The target is Immunity protein 21 from Streptosporangiales.

Target sequence: MSVERGSGGRMKWIETAGGPFVLVNLDDVPLWRGCEGDYQQACEVDEITGLVSFGDPERQRIALVFGDEPLSTAYLTEHQAFVQWLYADSEEELIEMVDSQISLAVWECGPSVEIRGAAILFDAAIPGMELASDDFLEIRLRAGSYRVRTADIEPGGREAARVHQLVLNE

Starting minibinder sequence: MRRRKVRRMRYFFKEYRNINGILMRVFLVEVIDLKGNKYEYILYAPASDKMTEVMDLAYEKYLKLSQ

This is the structural model for those sequences.
């Protein structure tokens, strides 16, 4: 019996409502206060990526922020990377460009964050307790410390993407 | 692929306020449009609304103000 790779064949894309994304370990998500708390710190991240602390003062948790400009975002499991849409005529052409060009990317190093297995990316303004299934991207990685690195891939054609890649620290 | 045609939109919660018997959240909303123009306004939303509903209300108000 043959099964098509992925029902529907399309990636899931999410957006924010204009502000930053955060990546939060799944078991920490209920502690994210969104607009009534932690969102303000996420907005203060001036870099393309940054870290914010949240949760109980005696047990601080860490979230990874994708700041700068809100962009439609999907996850590429094959590359352990989030792809943000800068411009393209189609998803297929954008992903083909990223697949072909990611090995030539010029990376900017960002912070390291612990991933404890499952984590989700979502609009920082939304309290974690309010998230619905369509509001986030879920990733699953081997538990460990990951460095994020970011590249804008713009080879000069009709496609460009920003890529945030998670790389396991040895 | 953006649903909202803005460069940036941020929602700063300020306080809860009772208005005509309804508990409301008060937000300062800051918007940068695609041309780089800035908008800033106050949004009142029922405290019972989810944040995604607040975001929709904020965008509707932005569209009216930016006409």
């Amino acid at each position: 019996m043959s099964v098509e790779r992925g029902s529907g064949g399309r990636m899931k894309w999410i957006e924010t409502a204009g502000g930053p994304f955060v990546l939060v370990n799944l078991d920490d998500v209920p502690l994210w206060r969104g607009c009534e708390g932690d969102y303000q710190q996420a907005c203060e991240v001036d870099e393309i990526t940054g870290l914010v602390s949240f949760g109980d003062p005696e047990r601080q948790r860490i979230a990874l922020v994708f700041g700068d400009e809100p962009l439609s975002t999907a996850y590429l499991t094959e590359h352990q990377a989030f792809v943000q849409w800068l411009y393209a005529d189609s998803e297929e052409e954008l992903i083909e460009m990223v697949d072909s060009q990611i090995s030539l990317a010029v990376w900017e190093c960002g912070p390291s964050v612990e991933i404890r297995g499952a984590a989700i990316l979502f609009d920082a303004a939304i309290p974690g307790m309010e998230l619905a299934s369509d509001d986030f991207l879920e990733i699953r990685l081997r538990a460990g410390s990951y460095r994020v690195r970011t590249a804008d891939i713009e080879p000069g054609g009709r496609e460009a993407a920003r890529v945030h890649q998670l790389v396991l620290n040895e | 692929m953006r649903r909202r045609k803005v460069r940036r939109m941020r929602y700063f919660f300020k306080e809860y306020r009772n208005i005509n018997g309804i508990l409301m959240r008060v937000f300062l909303v800051e918007v940068i449009d695609l041309k780089g123009n800035k908008y800033e306004y106050i949004l009142y939303a029922p405290a019972s609304d989810k944040m995604t509903e607040v975001m929709d209300l904020a965008y509707e108000k932005y569209l009216k103000l930016s006409q």

All structures and binding effects described here are predictions, and none rests on measurement.

Round 1 swaps R to E at position 2, R to Y at position 7 and M to E at position 51 of the binder. Predicted affinity falls sharply, and no reliable pose emerges. In the starting design, the current parent, R2 forms a salt bridge with target E69, R7 only grazes the target, and M51 rests against target C35, A125, I126 and P127. Glutamates could repel E69 and sit poorly on that nonpolar patch, although the three effects cannot be separated.

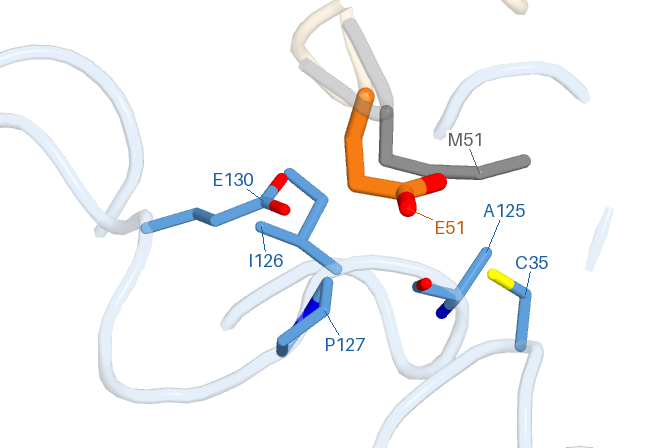
M to E at position 51, overlaid on the parent's pose near target C35, A125, I126, P127 and E130, with the old side chain gray, the new one orange and target residues blue. Dashes in these pictures mark polar contacts in a single prediction; the text goes by what most predictions agree on, which may be fewer bonds.

Round 2 combines R to H at position 2, R to K at position 3 and K to A at position 50. The variant is predicted to bind much worse, and its placement is uncertain. A shorter, mostly uncharged histidine may not sustain the salt bridge to target E69. The parent's R3 bonds to target E15 through its backbone and K50 hardly reaches target E130, so those swaps offer less obvious explanations.

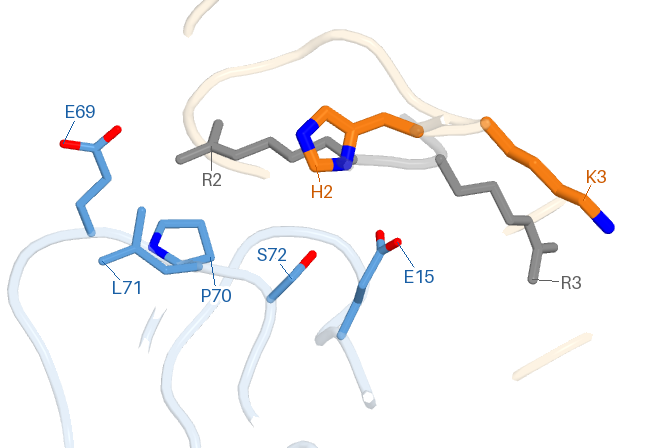
R to H at position 2 and R to K at position 3, overlaid on the parent's pose near target E15, E69 and P70.

Round 3 swaps V to L at position 6, which is predicted to impair binding. This loop position goes from no stable contact to brushing target P70, and binder M55 gains contact with target I126. Neither change accounts for the decline.

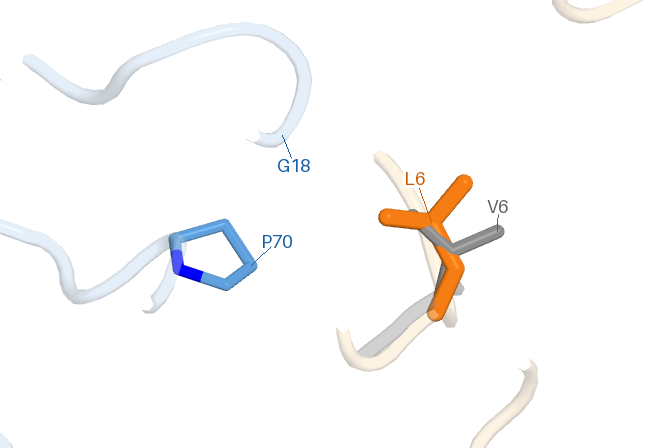
V to L at position 6, with target G18 and P70.

Round 4 introduces R to I at position 8, M to H at position 9 and M to R at position 51. Together they are predicted to be strongly deleterious, leaving no dependable pose. In the parent's first strand, R8 skims target G18 and M9 pairs its backbone with target G18 and G19. Disturbing that strand or putting a charge on the nonpolar patch under M51 could each contribute.

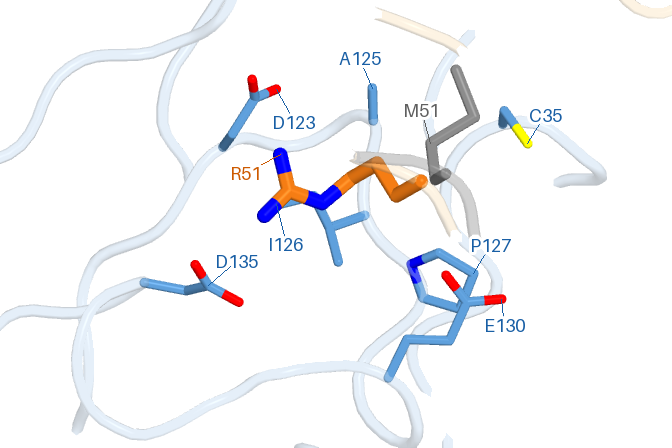
M to R at position 51, overlaid on the parent's pose near target C35, A125, I126 and P127.

In round 5, the swap is K to V at position 38. Predicted affinity is much lower, and the binder shifts on the target. Neither residue makes a lasting target contact from this site in the third strand, so the contacts do not explain the loss.

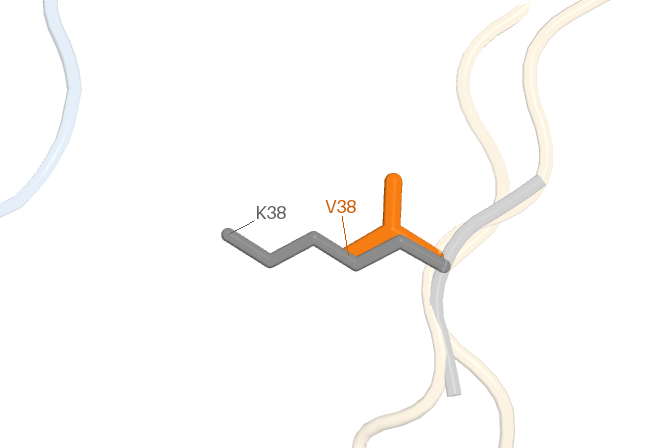
K to V at position 38, with the parent overlaid on the new pose and no target residue near enough to draw.

Round 6 swaps R to L at position 10, R to V at position 25 and F to L at position 27. The combination is predicted to impair binding severely and yields no trustworthy pose. The parent's R10 hydrogen-bonds to the backbone of target C43, R25 forms a salt bridge with target E36, and F27 lies against target C35. Aliphatic side chains can supply neither polar interaction, a plausible but unisolated cause.

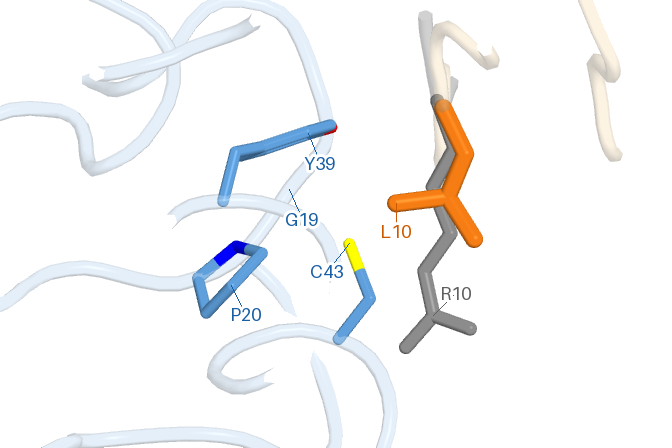
R to L at position 10, overlaid on the parent's pose near target Y39 and C43.

Round 7 swaps E to R at position 30. Predicted affinity rises, and this variant becomes the parent. Neither side chain, in the second strand, holds a target contact, but binder Y11 gains a backbone hydrogen bond to target Q40 and binder T52 settles against target I126. The benefit appears indirect, perhaps through a small change in the fold or a better charge match to this acidic target.

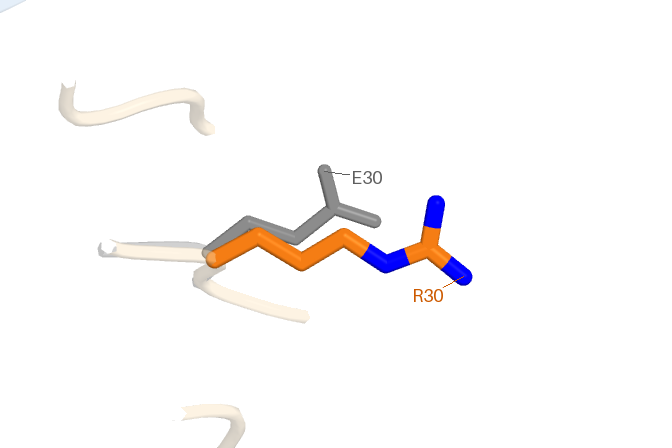
E to R at position 30, with no target residue near enough to draw.

Round 8 combines V to L at position 6, Y to F at position 11 and L to K at position 57. The variant is predicted to bind much better, and all three swaps pass into the new parent. Y11 contacts target A17 and Y39 and hydrogen-bonds to the A17 backbone. F11, lacking the hydroxyl, gives up those interactions and uses its own backbone to bond with target Y39 and Q40. L6 lightly touches target A17 and P70, while position 57 stays off the interface.

The binder's N-terminal loop also rearranges. R2 trades its salt bridge with target E69 for contacts with target W13, S72 and W85. R4 leaves target A17 and pairs with E69, and R3 loses its bond to target E15. No single swap can be credited, and since leucine at position 6 is unfavorable alone in round 3, its effect may depend on its surroundings.

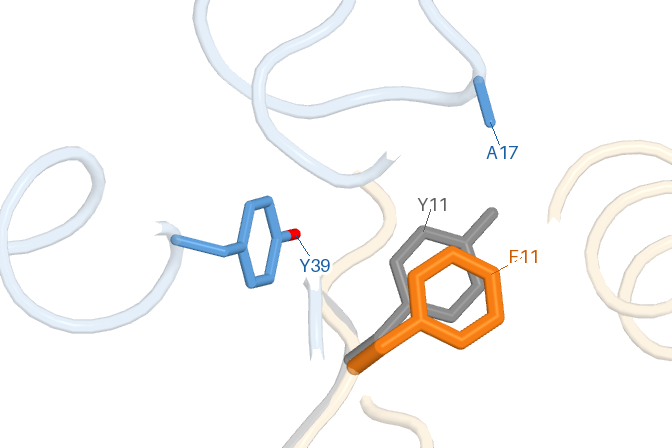
Y to F at position 11, with target A17 and Y39.

Round 9 swaps M to L at position 1, F to L at position 13 and M to L at position 51. Predicted affinity falls steeply, with no well-defined pose. In the parent, M1 meets target W85, F13 leans on target E36, and M51 covers target C35, A125 and I126. All three sites remain hydrophobic, suggesting that shape matters at one or more of them.

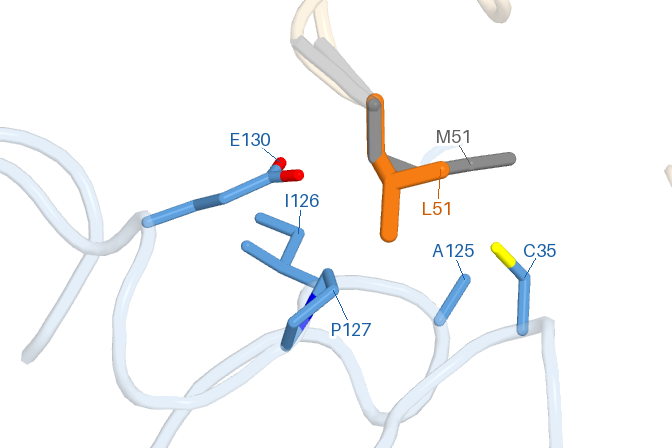
M to L at position 51, overlaid on the parent's pose near target C35, A125 and I126.

Round 10 swaps R to Y at position 7, which is predicted to be neutral, and the parent is kept. Both side chains only skim the target near P70. Binder R2 loses its contacts with target W13, S72 and W85, while M1 gains backbone hydrogen bonds to target W85 and A88, and R3 takes over at W13. The N-terminal loop seems to have alternative arrangements of similar value.

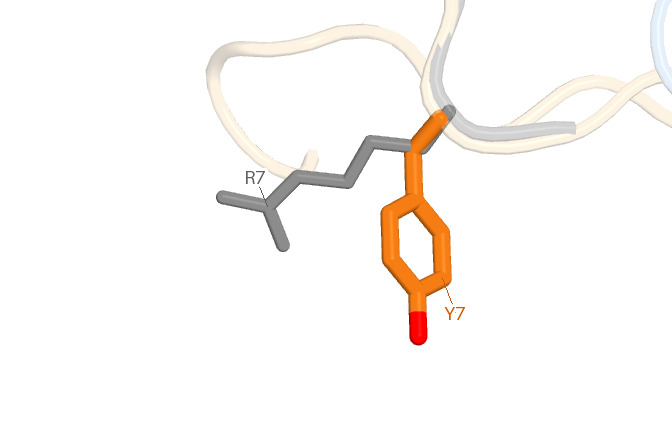
R to Y at position 7, with no target residue near enough to draw.

With F to Y at position 13, in round 11, the binder is predicted to bind worse. Either ring lies against target E36, and the added hydroxyl gains no hydrogen bond to the target. An unpaired polar group may carry a cost, although the contacts themselves show no loss.

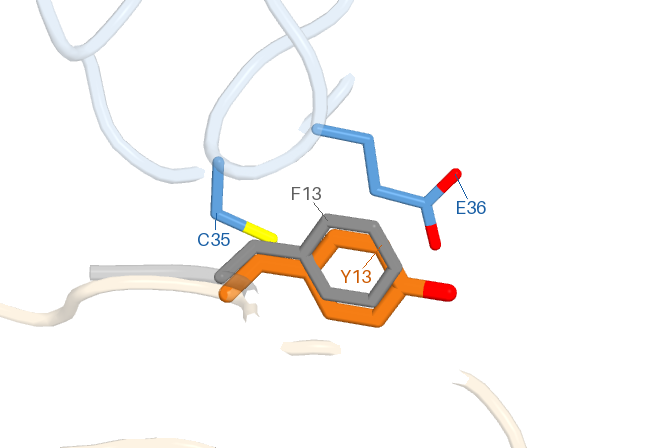
F to Y at position 13, with target C35 and E36.

Round 12 swaps L to A at position 6, and predicted affinity is much lower. Alanine loses the light contacts with target A17 and P70. Binder F11 moves against A17, and R2 releases target W13, S72 and W85. Leucine may help position the loop in this parent, but the same R2 contacts disappear without penalty in round 10, so their loss is not a sufficient explanation.

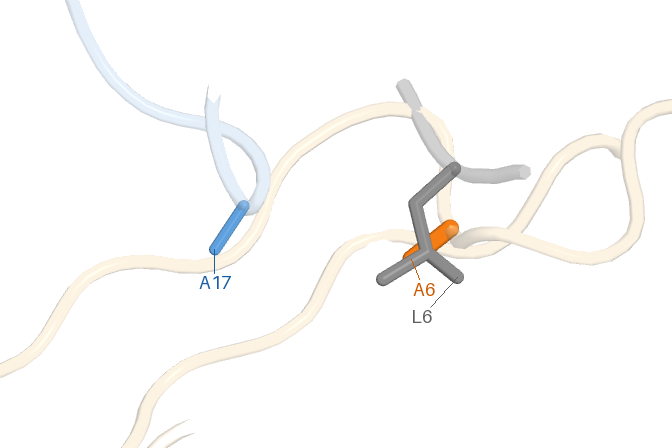
L to A at position 6, with target A17.

Round 13 introduces R to S at position 8, F to Q at position 12 and F to N at position 13. These swaps are predicted to be highly deleterious, and the pose is unresolved. The parent's R8 and F12 have only marginal contacts, with target G18 and Q40 respectively, whereas F13 rests on target E36. Replacing adjacent aromatic rings with amides may remove that packing and destabilize the strand.

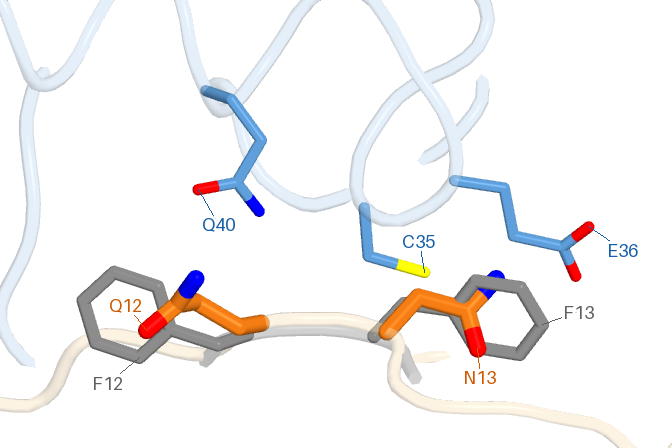
F to N at position 13 and F to Q at position 12, overlaid on the parent's pose near target C35, E36 and Q40.

Round 14 swaps R to N at position 4, L to K at position 6 and F to K at position 11. The variant is predicted to bind far worse and adopts a different pose. N4 lacks the salt bridge to target E69, and K6 has no stable contact. Position 11 leaves target Y39 and Q40 for L86, Y87 and A88, while binder M9 loses its backbone pairing with target G18. The new contacts apparently fail to compensate for displacing the first strand.

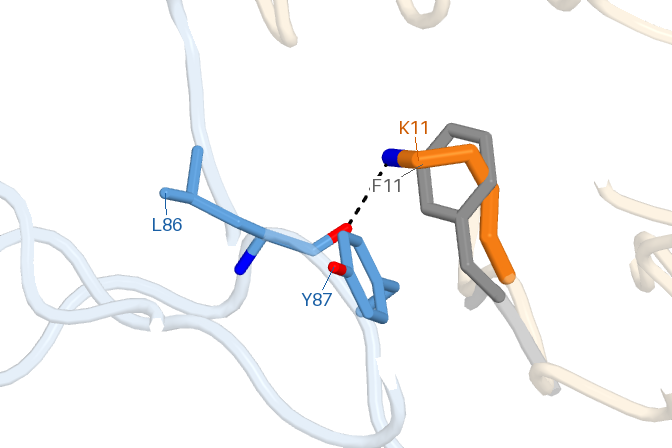
F to K at position 11, with the parent overlaid on the new pose near target L86 and Y87.

Round 15 swaps L to M at position 6. Predicted affinity falls markedly. Methionine grazes target A17 and G18 rather than A17 and P70. Binder R2 again leaves target W13, S72 and W85, while R3, R4 and R7 gain contacts with target E15, A17 and E69, respectively. Since both alanine and methionine fall short, this parent may need leucine's particular shape, though such slight direct contacts leave the reason unclear.

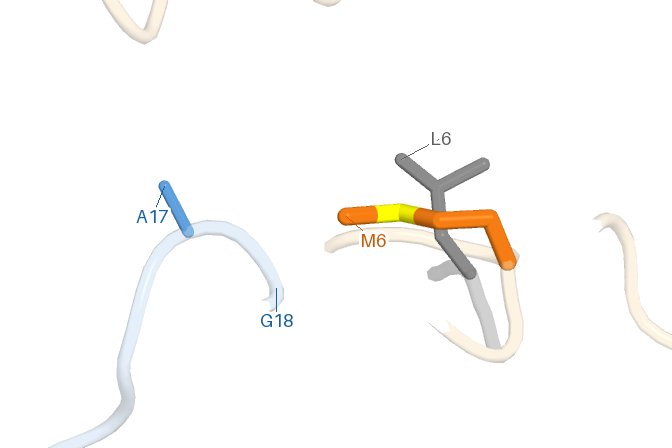
L to M at position 6, with target A17 and G18.

In round 16, Y to E at position 16 is predicted to impair binding greatly. Tyrosine both hydrogen-bonds to target E36 and lies against it, whereas glutamate brings a negative charge close to that carboxylate. Repulsion in place of a hydrogen bond is the likely cause. Binder F11 also loses its bond to target Q40 and moves against target C35, and R2 leaves target W13.

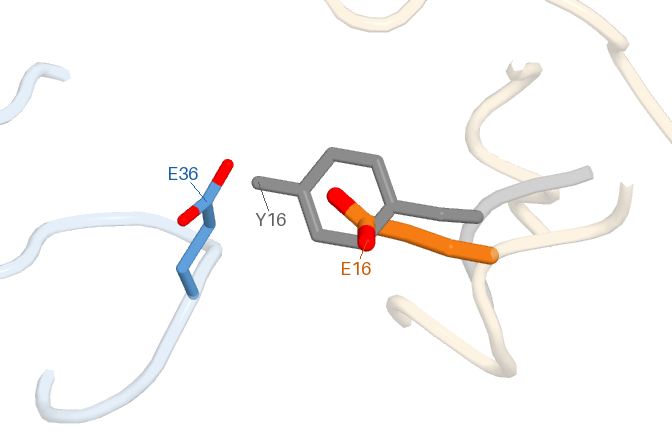
Y to E at position 16, with target E36.

Round 17 combines M to I at position 9, M to F at position 51 and M to I at position 55. Predicted affinity is far lower, and the binder cannot be placed reliably. The parent's M9 pairs with the backbone of target G18, while helical M51 and M55 share target A125 and I126, with M55 also reaching A17 and D123. Branched or aromatic side chains may fit less readily than flexible methionine, but no swap is isolated.

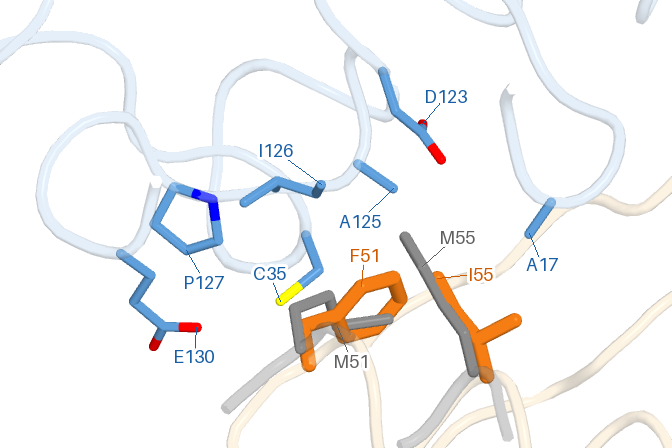
M to F at position 51 and M to I at position 55, with target A17, C35, D123, A125 and I126.

Round 18 swaps F to W at position 27, which is predicted to be strongly deleterious. Tryptophan keeps the contact with target C35, and binder F11 joins it there, but F13 and Y16 no longer lie against target E36. The larger ring probably crowds the neighboring aromatic side chains.

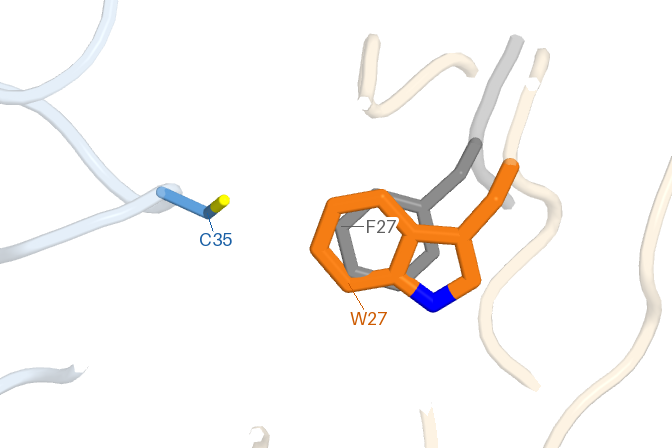
F to W at position 27, with target C35.

The best design is the parent from round 8, carrying V to L at position 6, Y to F at position 11, E to R at position 30 and L to K at position 57. It is predicted to bind much better than the starting design, with a confidently modelled interface.

Final sequence: MRRRKLRRMRFFFKEYRNINGILMRVFLVRVIDLKGNKYEYILYAPASDKMTEVMDKAYEKYLKLSQ

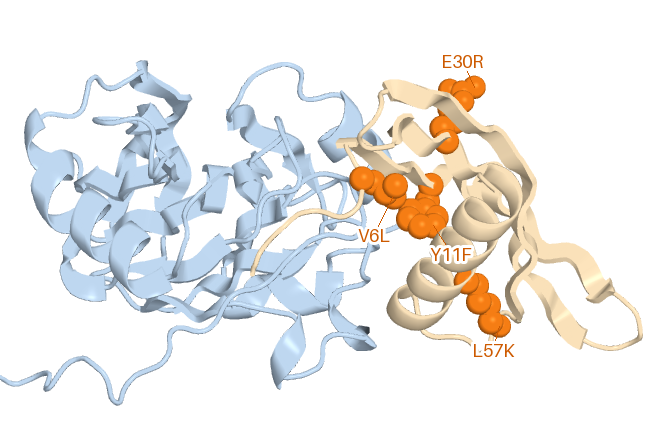
The final complex, with the target pale blue, the binder pale orange and side chains that differ from the start shown as orange spheres.

For this target, the predictions favor a binder strand whose backbone bonds to target G18, Y39 and Q40 through M9 and F11, with binder R10 reaching the backbone of target C43. Around target C35 and E36, they favor phenylalanines at binder positions 13 and 27, a hydrogen-bonding tyrosine at 16 and a positive charge at 25. Binder M51, T52 and M55 cover the nonpolar surface around target A125 and I126. Flexible methionines appear to suit this surface, although they are only ever replaced alongside other swaps. The N-terminal loop is more adaptable, with M1 and R2 meeting target W85 and R4 pairing with target E69, but the final design prefers leucine at position 6 to alanine or methionine.

The predictions argue against a negative charge beside target E36, an added hydroxyl at binder position 13, a larger ring at 27 and, less certainly, a charge at 51. Binder positions away from the interface matter too, with arginine favored over glutamate at 30 and lysine over valine at 38.